# Editing a minibinder against a Rothia Panacea domain-containing protein

The target is a Panacea domain-containing protein from Rothia, possibly just one domain of it.

Target sequence: MSYPAFAVANTLIERSKMTGKPLTPLKLQKVMYFLTSEYAKETGGENLMLDNFQAWAYGPVVPAIYQEFKPFRANPITDYATDSQGYILKVTVAENPAFERTLNRVWDATVGKTPSQLVTISHAEGSAWSQTWNDEAGEGDPIPFEAIKNDSTYKKYLGL

Starting binder: MISPEELLEEAEEFLKEVKKKFPPDIEVTKDVDGKIKLVPRMENGKYVVRAVDEDGNEAILIEE

Predicted structure:
Amino acid sequence: MSYPAFAVANTLIERSKMTGKPLTPLKLQKVMYFLTSEYAKETGGENLMLDNFQAWAYGPVVPAIYQEFKPFRANPITDYATDSQGYILKVTVAENPAFERTLNRVWDATVGKTPSQLVTISHAEGSAWSQTWNDEAGEGDPIPFEAIKNDSTYKKYLGL
Amino acid sequence: MISPEELLEEAEEFLKEVKKKFPPDIEVTKDVDGKIKLVPRMENGKYVVRAVDEDGNEAILIEE
Repeated sequence: MSYPAFAVANTLIERSKMTGKPLTPLKLQKVMYFLTSEYAKETGGENLMLDNFQAWAYGPVVPAIYQEFKPFRANPITDYATDSQGYILKVTVAENPAFERTLNRVWDATVGKTPSQLVTISHAEGSAWSQTWNDEAGEGDPIPFEAIKNDSTYKKYLGL
Repeated sequence: MISPEELLEEAEEFLKEVKKKFPPDIEVTKDVDGKIKLVPRMENGKYVVRAVDEDGNEAILIEE
């Protein structure tokens, strides 16, 4: 099942609050990317989110998530996103064991990395971002989900 | 200024909406008057609706 990007983001923010490990807007975007790619692999091809990633200068970005959290700049996110009805959405992870397993693995793999390190990892040669960015020619273009599903370039750097 | 009776009624109405609009693996939180949040959540095959105050204190309003 595909979730609204805000539900996925808020689930990560909840983990950040519960563990005391900060998420900045840039780090959130990269963790959401690796989570999407790993979830697709764990599930045999399911797309985690309804929203698409785009190829930006600092790696894969979901634009709606960028707009929501940009007021935090480079500081830790301390508030949940709200939807157009003012609701806070989260994934009930116990109701999706594949998401829960993937979330735990990706969180553990990324929690100790800086935003800059995660950006560098997302830029790896052959990555979905690199294929779309195409030496700036594809700046702002949607990253095809199939490329995200097939991207294994980050695994050796994250221990996944 | 919401009374206990009004809060319970709002929780019952919100739970009906959540059951209609959202799958059980999405948790939906509604802010009531800026002071209380209503949090229906699927737990062990049944919905439980909690109220959470400004300090993070929780109370169960509905348990199916």

All structures and outcomes here are computed predictions, and none has been checked by experiment.

## Around the target's Y87 and L89

Step 1. What does F22->Y do in the loop after the binder's first helix?

Result: Predicted affinity rises, and this becomes the running best. Both rings rest against the target's L89. Tyrosine adds a hydroxyl that may suit a partly exposed position, but no new contact accounts for the gain.

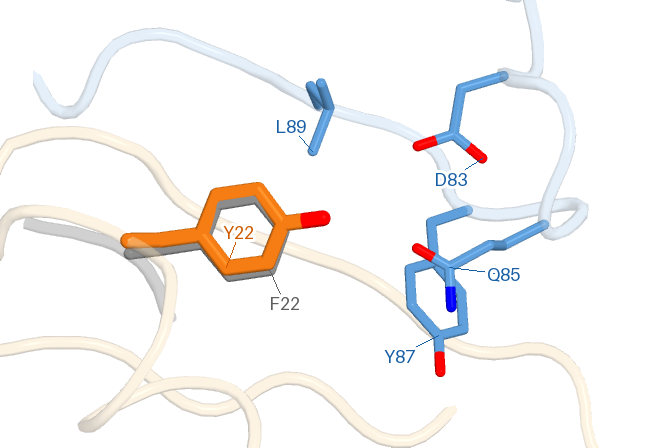
F22->Y beside target D83, Q85, Y87 and L89, with the old side chain gray, the new one orange and target residues blue. These views use one predicted model apiece and draw its polar contacts as dashes; some don't hold up in repeat predictions, and the text doesn't count them.

Step 2. How does K30->I fare in the binder's first strand?

Result: Predicted affinity falls sharply, so K30 stays. Either residue lies against the target's Y87, and binder Y22 now touches that ring too. The contacts leave the drop unexplained, though lysine's flexible chain may fit here better than a branched one.

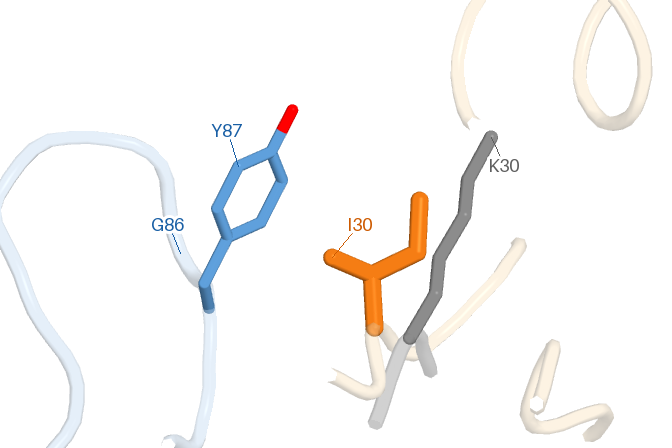
K30->I with target G86 and Y87.

## Behind and beside the binding face

Step 3. What comes of pairing V18->I in the binder's first helix with V39->T in its second strand?

Result: The pair is expected to help, and both edits join the running best. Neither position holds a lasting target contact, before or after. Elsewhere, binder E27 gains a hydrogen bond to target T92, while binder I26 leaves target L89. The effect may be indirect and cannot be assigned to either edit.

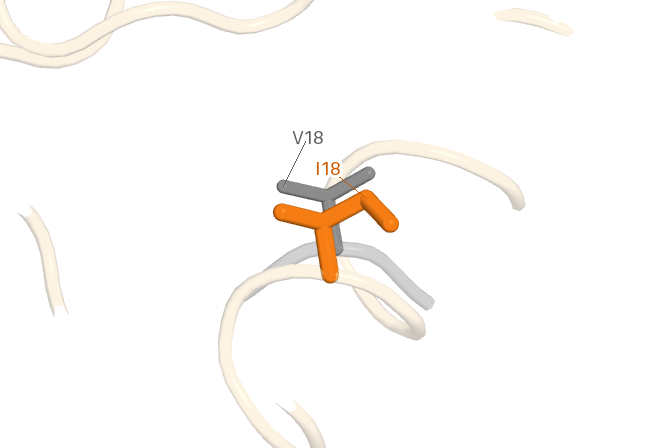
V18->I, with no target residue near enough to draw.

Step 4. What about P24->N in the binder's loop, with P40->A and I62->V in its second and fourth strands?

Result: These edits are predicted to stabilize the complex, and all three are carried forward. P24 grazes the target's T92 and E95, whereas N24 grazes only E95. Positions 40 and 62 have no consistent target contact either way. Binder E27 gains a backbone hydrogen bond to target T92, so the edits together may let the strand settle more favorably.

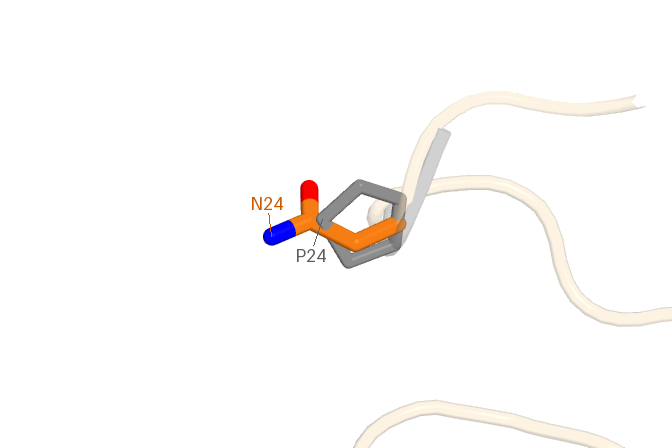
P24->N, with no target residue within drawing range.

## The paired strand and its neighbors

Step 5. What happens with V28->R in the binder's first strand?

Result: Predicted affinity is much lower, and V28 is retained. Arginine keeps valine's contacts with the target's Y87 and L89, adding a salt bridge to D83 and a hydrogen bond to Q85. However, binder E17 loses its hydrogen bonds to target Q85 and Y87, along with its packing against Y87. The new interactions seem to displace more valuable ones.

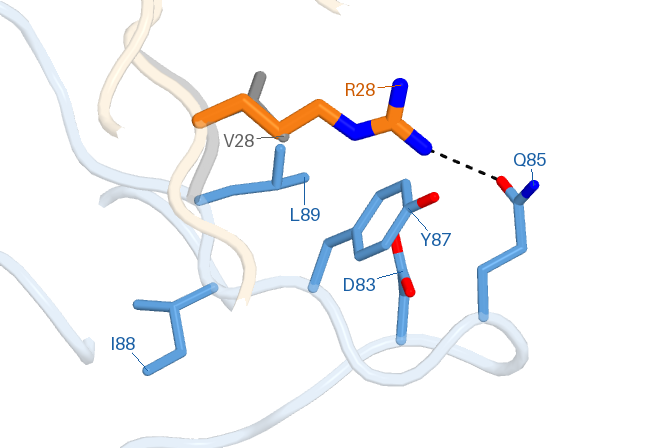
V28->R among target D83, Q85, Y87, I88 and L89.

Step 6. How does the binder respond to E17->A in its first helix, N24->D in its loop and R41->K in its second strand?

Result: The combination is expected to hurt, and the running best stands. Alanine gives up E17's hydrogen bonds to target Q85 and Y87 and its packing against Y87. D24 loses a faint contact with target E95, while position 41 still skims target T92. Binder I26 picks up target V91, but binder E27 loses its backbone hydrogen bond to T92. Removing E17 is a plausible cause, though this step does not isolate it.

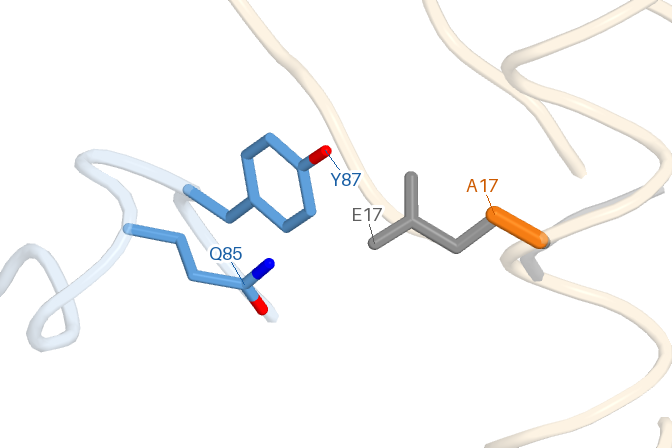
E17->A with target Q85 and Y87.

Step 7. What does one extra carbon do in the binder edit V28->I?

Result: It is expected to reduce affinity, so valine stays. Contacts with target Y87 and L89 persist, and binder I26 regains L89. No lost contact explains the result, but the site may have little room beyond what valine fills.

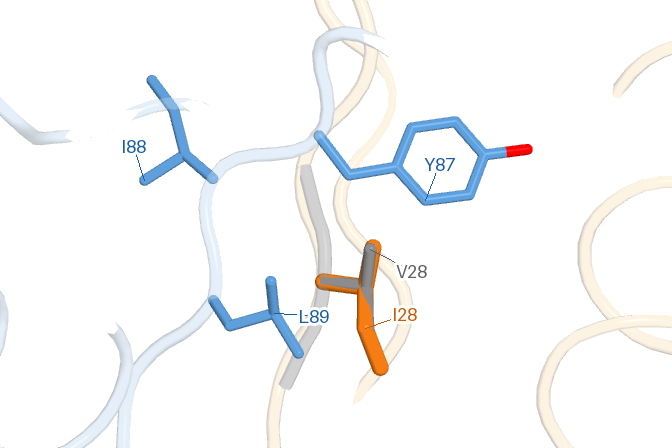
V28->I beside target Y87, I88 and L89.

Step 8. What follows from P23->V in the binder's loop?

Result: Predicted affinity falls, and the edit is dropped. Both residues sit against the target's M1, and binder I26 adds a contact with target V91. Proline restricts the backbone, so it may be holding the loop in a useful shape.

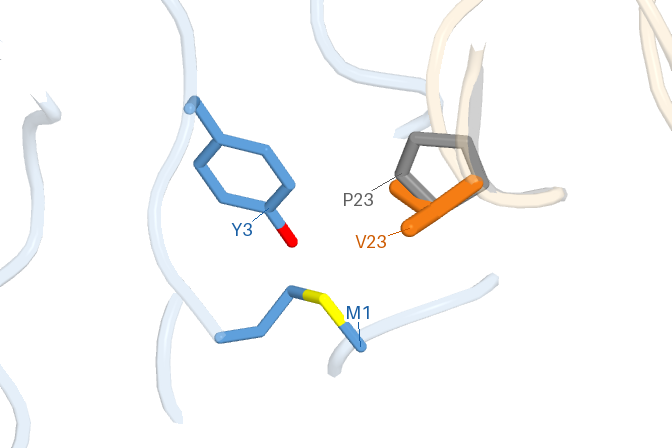
P23->V near target M1 and Y3.

Step 9. How does T29->Y play out in the binder's first strand?

Result: It is predicted to destabilize the complex greatly, so T29 remains. The backbone hydrogen bond to target I88 survives, and the ring adds packing against target I88 and K90. Binder I26 gains target V91, while binder P23 loses target M1. Threonine branches at the carbon next to the backbone, a shape that favors strands and may matter more here than added contact.

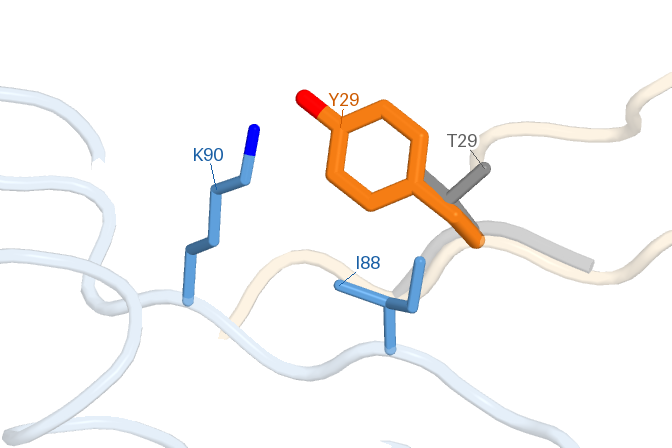
T29->Y with target I88 and K90.

Step 10. What is the effect of D25->F in the binder's loop?

Result: Predicted affinity falls steeply, and D25 is kept. Aspartate hydrogen-bonds to target Y3 and nestles against Y3 and E95. Phenylalanine still touches Y3 and keeps the backbone pairing with target T92, but loses the Y3 hydrogen bond and the E95 contact. It also meets target M1, which binder P23 lets go. A small polar group seems to suit this spot better than a large nonpolar ring.

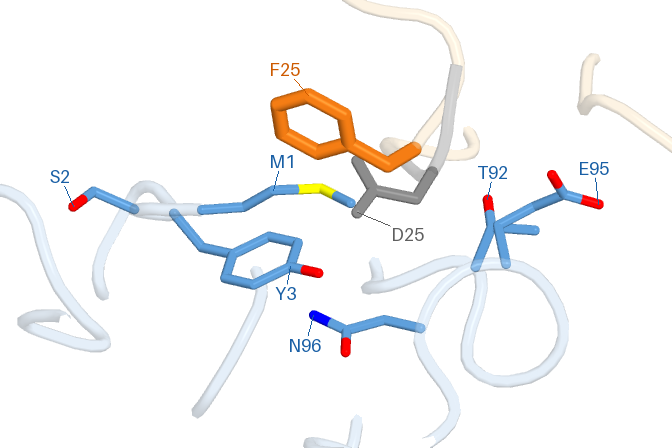
D25->F near target M1, Y3, T92 and E95.

Step 11. What does a negative charge do in the binder edit V28->E?

Result: It is expected to hurt considerably, leaving the running best unchanged. Glutamate holds on to target L89 but loses Y87, and it lies near the target's similarly charged D83. Binder E17 again loses its hold on target Q85 and Y87. Since arginine disrupts the same contacts, repulsion is probably only part of the problem.

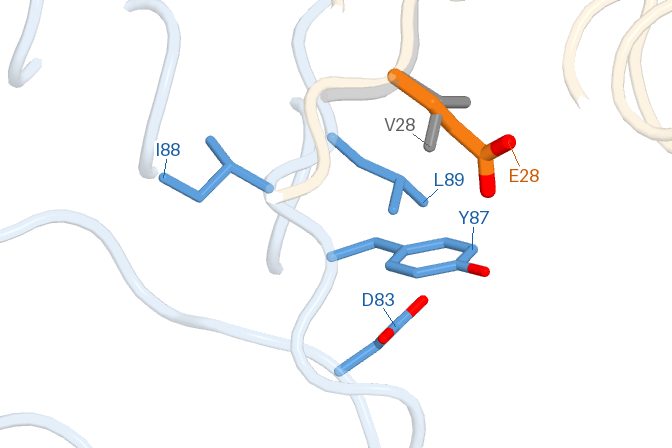
V28->E with target D83, Y87, I88 and L89.

## Where the helix meets the loop

Step 12. What do K21->N and Y22->M do where the binder's first helix ends?

Result: Predicted affinity is lower, and neither edit is kept. The shorter asparagine loses lysine's hydrogen bond to target Q85, and methionine only brushes target L89, where tyrosine sits snugly. Binder I26 gains contacts with target P4 and L89, apparently without making up the difference. Either edit could be responsible.

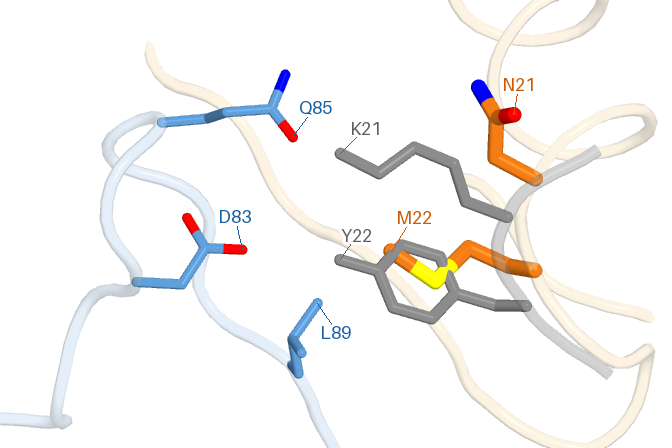
Y22->M and K21->N beside target D83, Q85 and L89.

## Along the strand and its entry

Step 13. How do E27->N and R41->H fare in the binder's first and second strands?

Result: Together they are expected to reduce affinity and are set aside. Position 27 keeps its backbone hydrogen bonds to target K90 and T92 and still leans on K90. Position 41 remains in faint contact with target T92. The contacts offer no explanation, although losing a negative charge near that lysine could contribute.

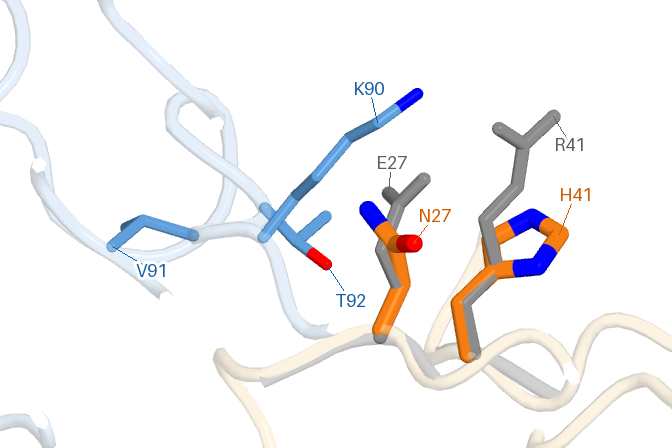
E27->N and R41->H with target K90, V91 and T92.

Step 14. What happens when the binder takes T29->L?

Result: Predicted affinity is far lower, so threonine stays. Leucine preserves the backbone bond to target I88 and adds packing against it, while binder I26 gains target L89 and V91. Like tyrosine, leucine lacks a branch next to the backbone, which may outweigh the extra contacts.

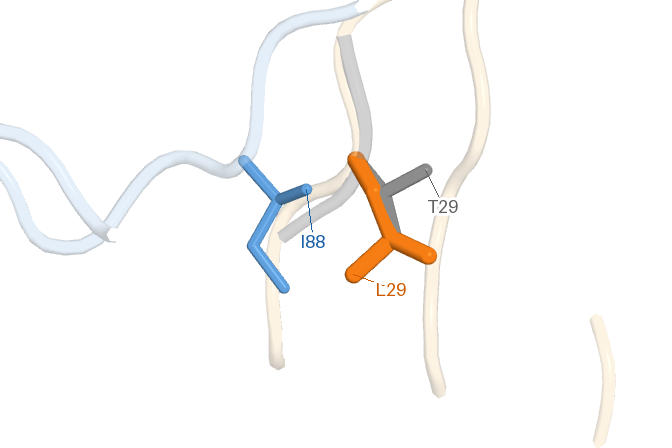
T29->L beside target I88.

Step 15. And what about T29->I at the same binder position?

Result: This is predicted to destabilize the complex, though less than leucine or tyrosine, and is not adopted. Isoleucine also keeps the backbone bond and presses against target I88. It shares threonine's branching, which may soften the penalty, while threonine's smaller size or hydroxyl may explain the remaining gap.

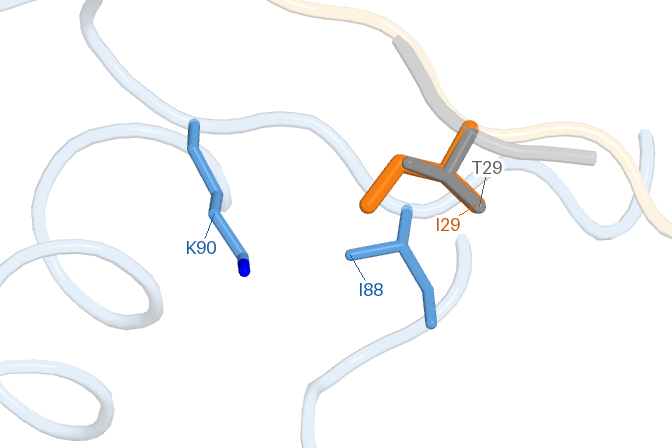
T29->I with target I88 and K90.

Step 16. What comes of swapping two binder acids, D25->E and E27->D?

Result: Predicted affinity falls, and the running best holds. E25 loses the hydrogen bond to target Y3, but adds contact with target M1 and another backbone hydrogen bond to T92. D27 keeps its predecessor's contacts and adds packing and a hydrogen bond to target T92. Binder Y22 also bonds to target D83, and binder I26 reaches target P4 and L89. The lost Y3 bond may count for more than these gains, but the two edits cannot be separated.

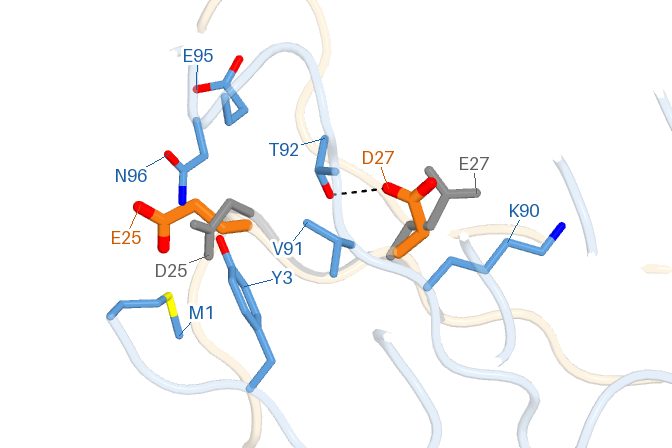
D25->E and E27->D near target M1, Y3, K90, T92 and E95.

Step 17. What do the smaller binder residues in D25->G and T29->A bring?

Result: The pair is expected to reduce affinity substantially and is discarded. Glycine loses D25's hydrogen bonds and packing, leaving only glancing contact with target M1, Y3 and T92. Alanine maintains the backbone bond to target I88. Binder Y22 and N24 gain target P4 and M1 respectively, and binder I26 gains a backbone hydrogen bond to target T92. A loosened loop and the loss of threonine's branching could both contribute.

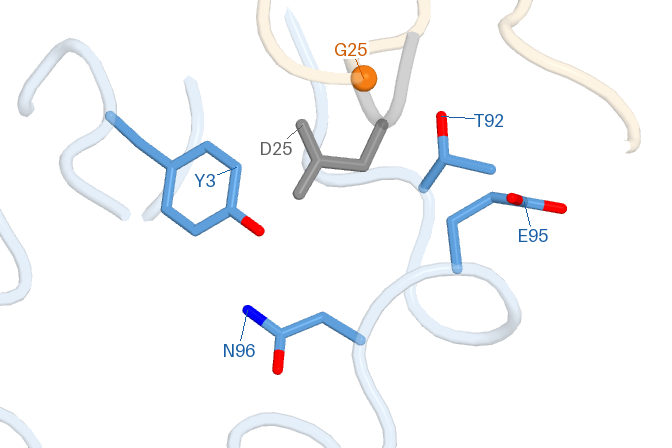
D25->G with target Y3, T92, E95 and N96.

Step 18. How do K21->Q in the binder's first helix and I26->H in its first strand turn out?

Result: They are expected to hurt, so K21 and I26 remain. Glutamine merely grazes target Q85 and Y87, and the hydrogen bonds from binder positions 21 and 17 to Q85 both disappear. Histidine still meets target Y3, and binder E27 gains a salt bridge to target K90. The cost may come from releasing Q85, from making position 26 more polar, or from both.

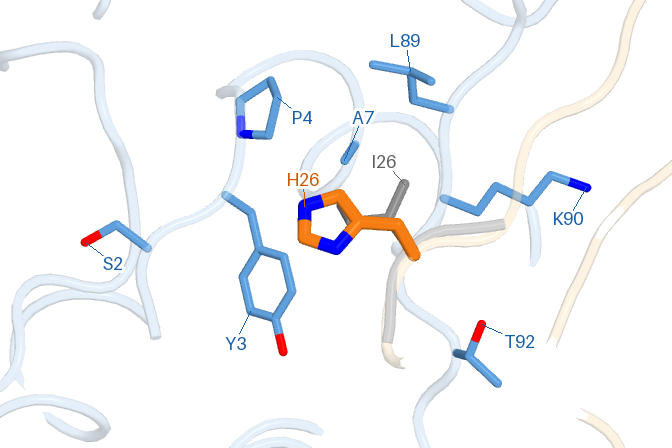
I26->H among target Y3, P4, L89, K90 and T92.

Step 19. What does a neutral polar side chain do in the binder edit V28->N?

Result: Predicted affinity falls a long way, and V28 is kept. Asparagine touches target L89 but loses Y87, while binder I18 and I26 pick up Y87 and L89 respectively. Binder E17 keeps its contacts this time, which suggests that valine's nonpolar fit matters in itself.

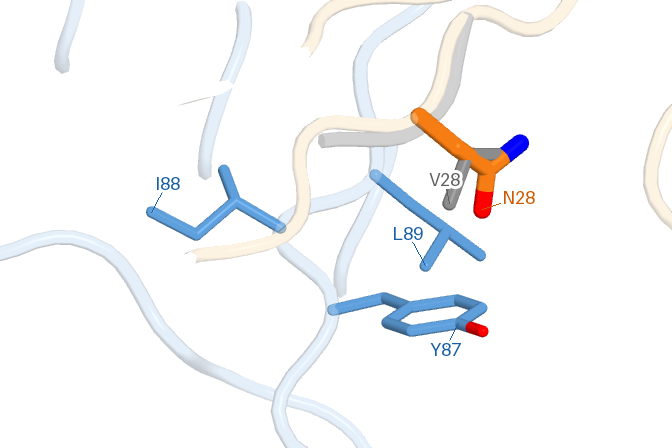
V28->N beside target Y87, I88 and L89.

## The whole interface

The best design overall comes from step 4. It carries V18->I, F22->Y, P24->N, V39->T, P40->A and I62->V. Its predicted affinity is far higher than the starting binder's, and its interface is modelled with confidence.

Final binder: MISPEELLEEAEEFLKEIKKKYPNDIEVTKDVDGKIKLTARMENGKYVVRAVDEDGNEAILVEE

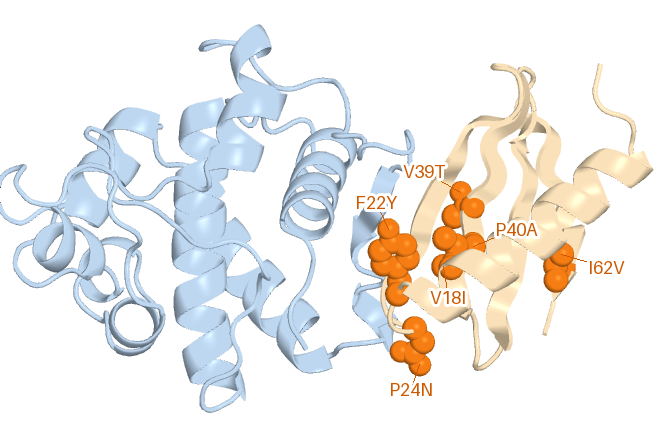
The final complex, with the target pale blue, the binder pale orange and side chains that differ from the start as orange spheres.

The predictions favor a binder that pairs its backbone with the target's strand, joining binder D25, E27 and T29 to target T92, K90 and I88 respectively. Along that stretch of the binder, they favor a short acid at 25 to bond with target Y3, a compact nonpolar valine at 28 against target Y87 and L89, a small branched threonine at 29 and lysine at 30 beside target Y87. In the binder's loop, they prefer tyrosine at 22 against target L89 and proline at 23 against target M1.

Binder E17 and K21, whose long polar side chains reach target Q85, also look worth keeping, as do I26 and E27, although all four are changed only alongside other edits. The predictions disfavor charged, polar or larger residues at binder position 28, added bulk at 29, isoleucine at 30, and edits that give up the hydrogen bonds to target Y3, Q85 or Y87, even when new contacts appear in exchange.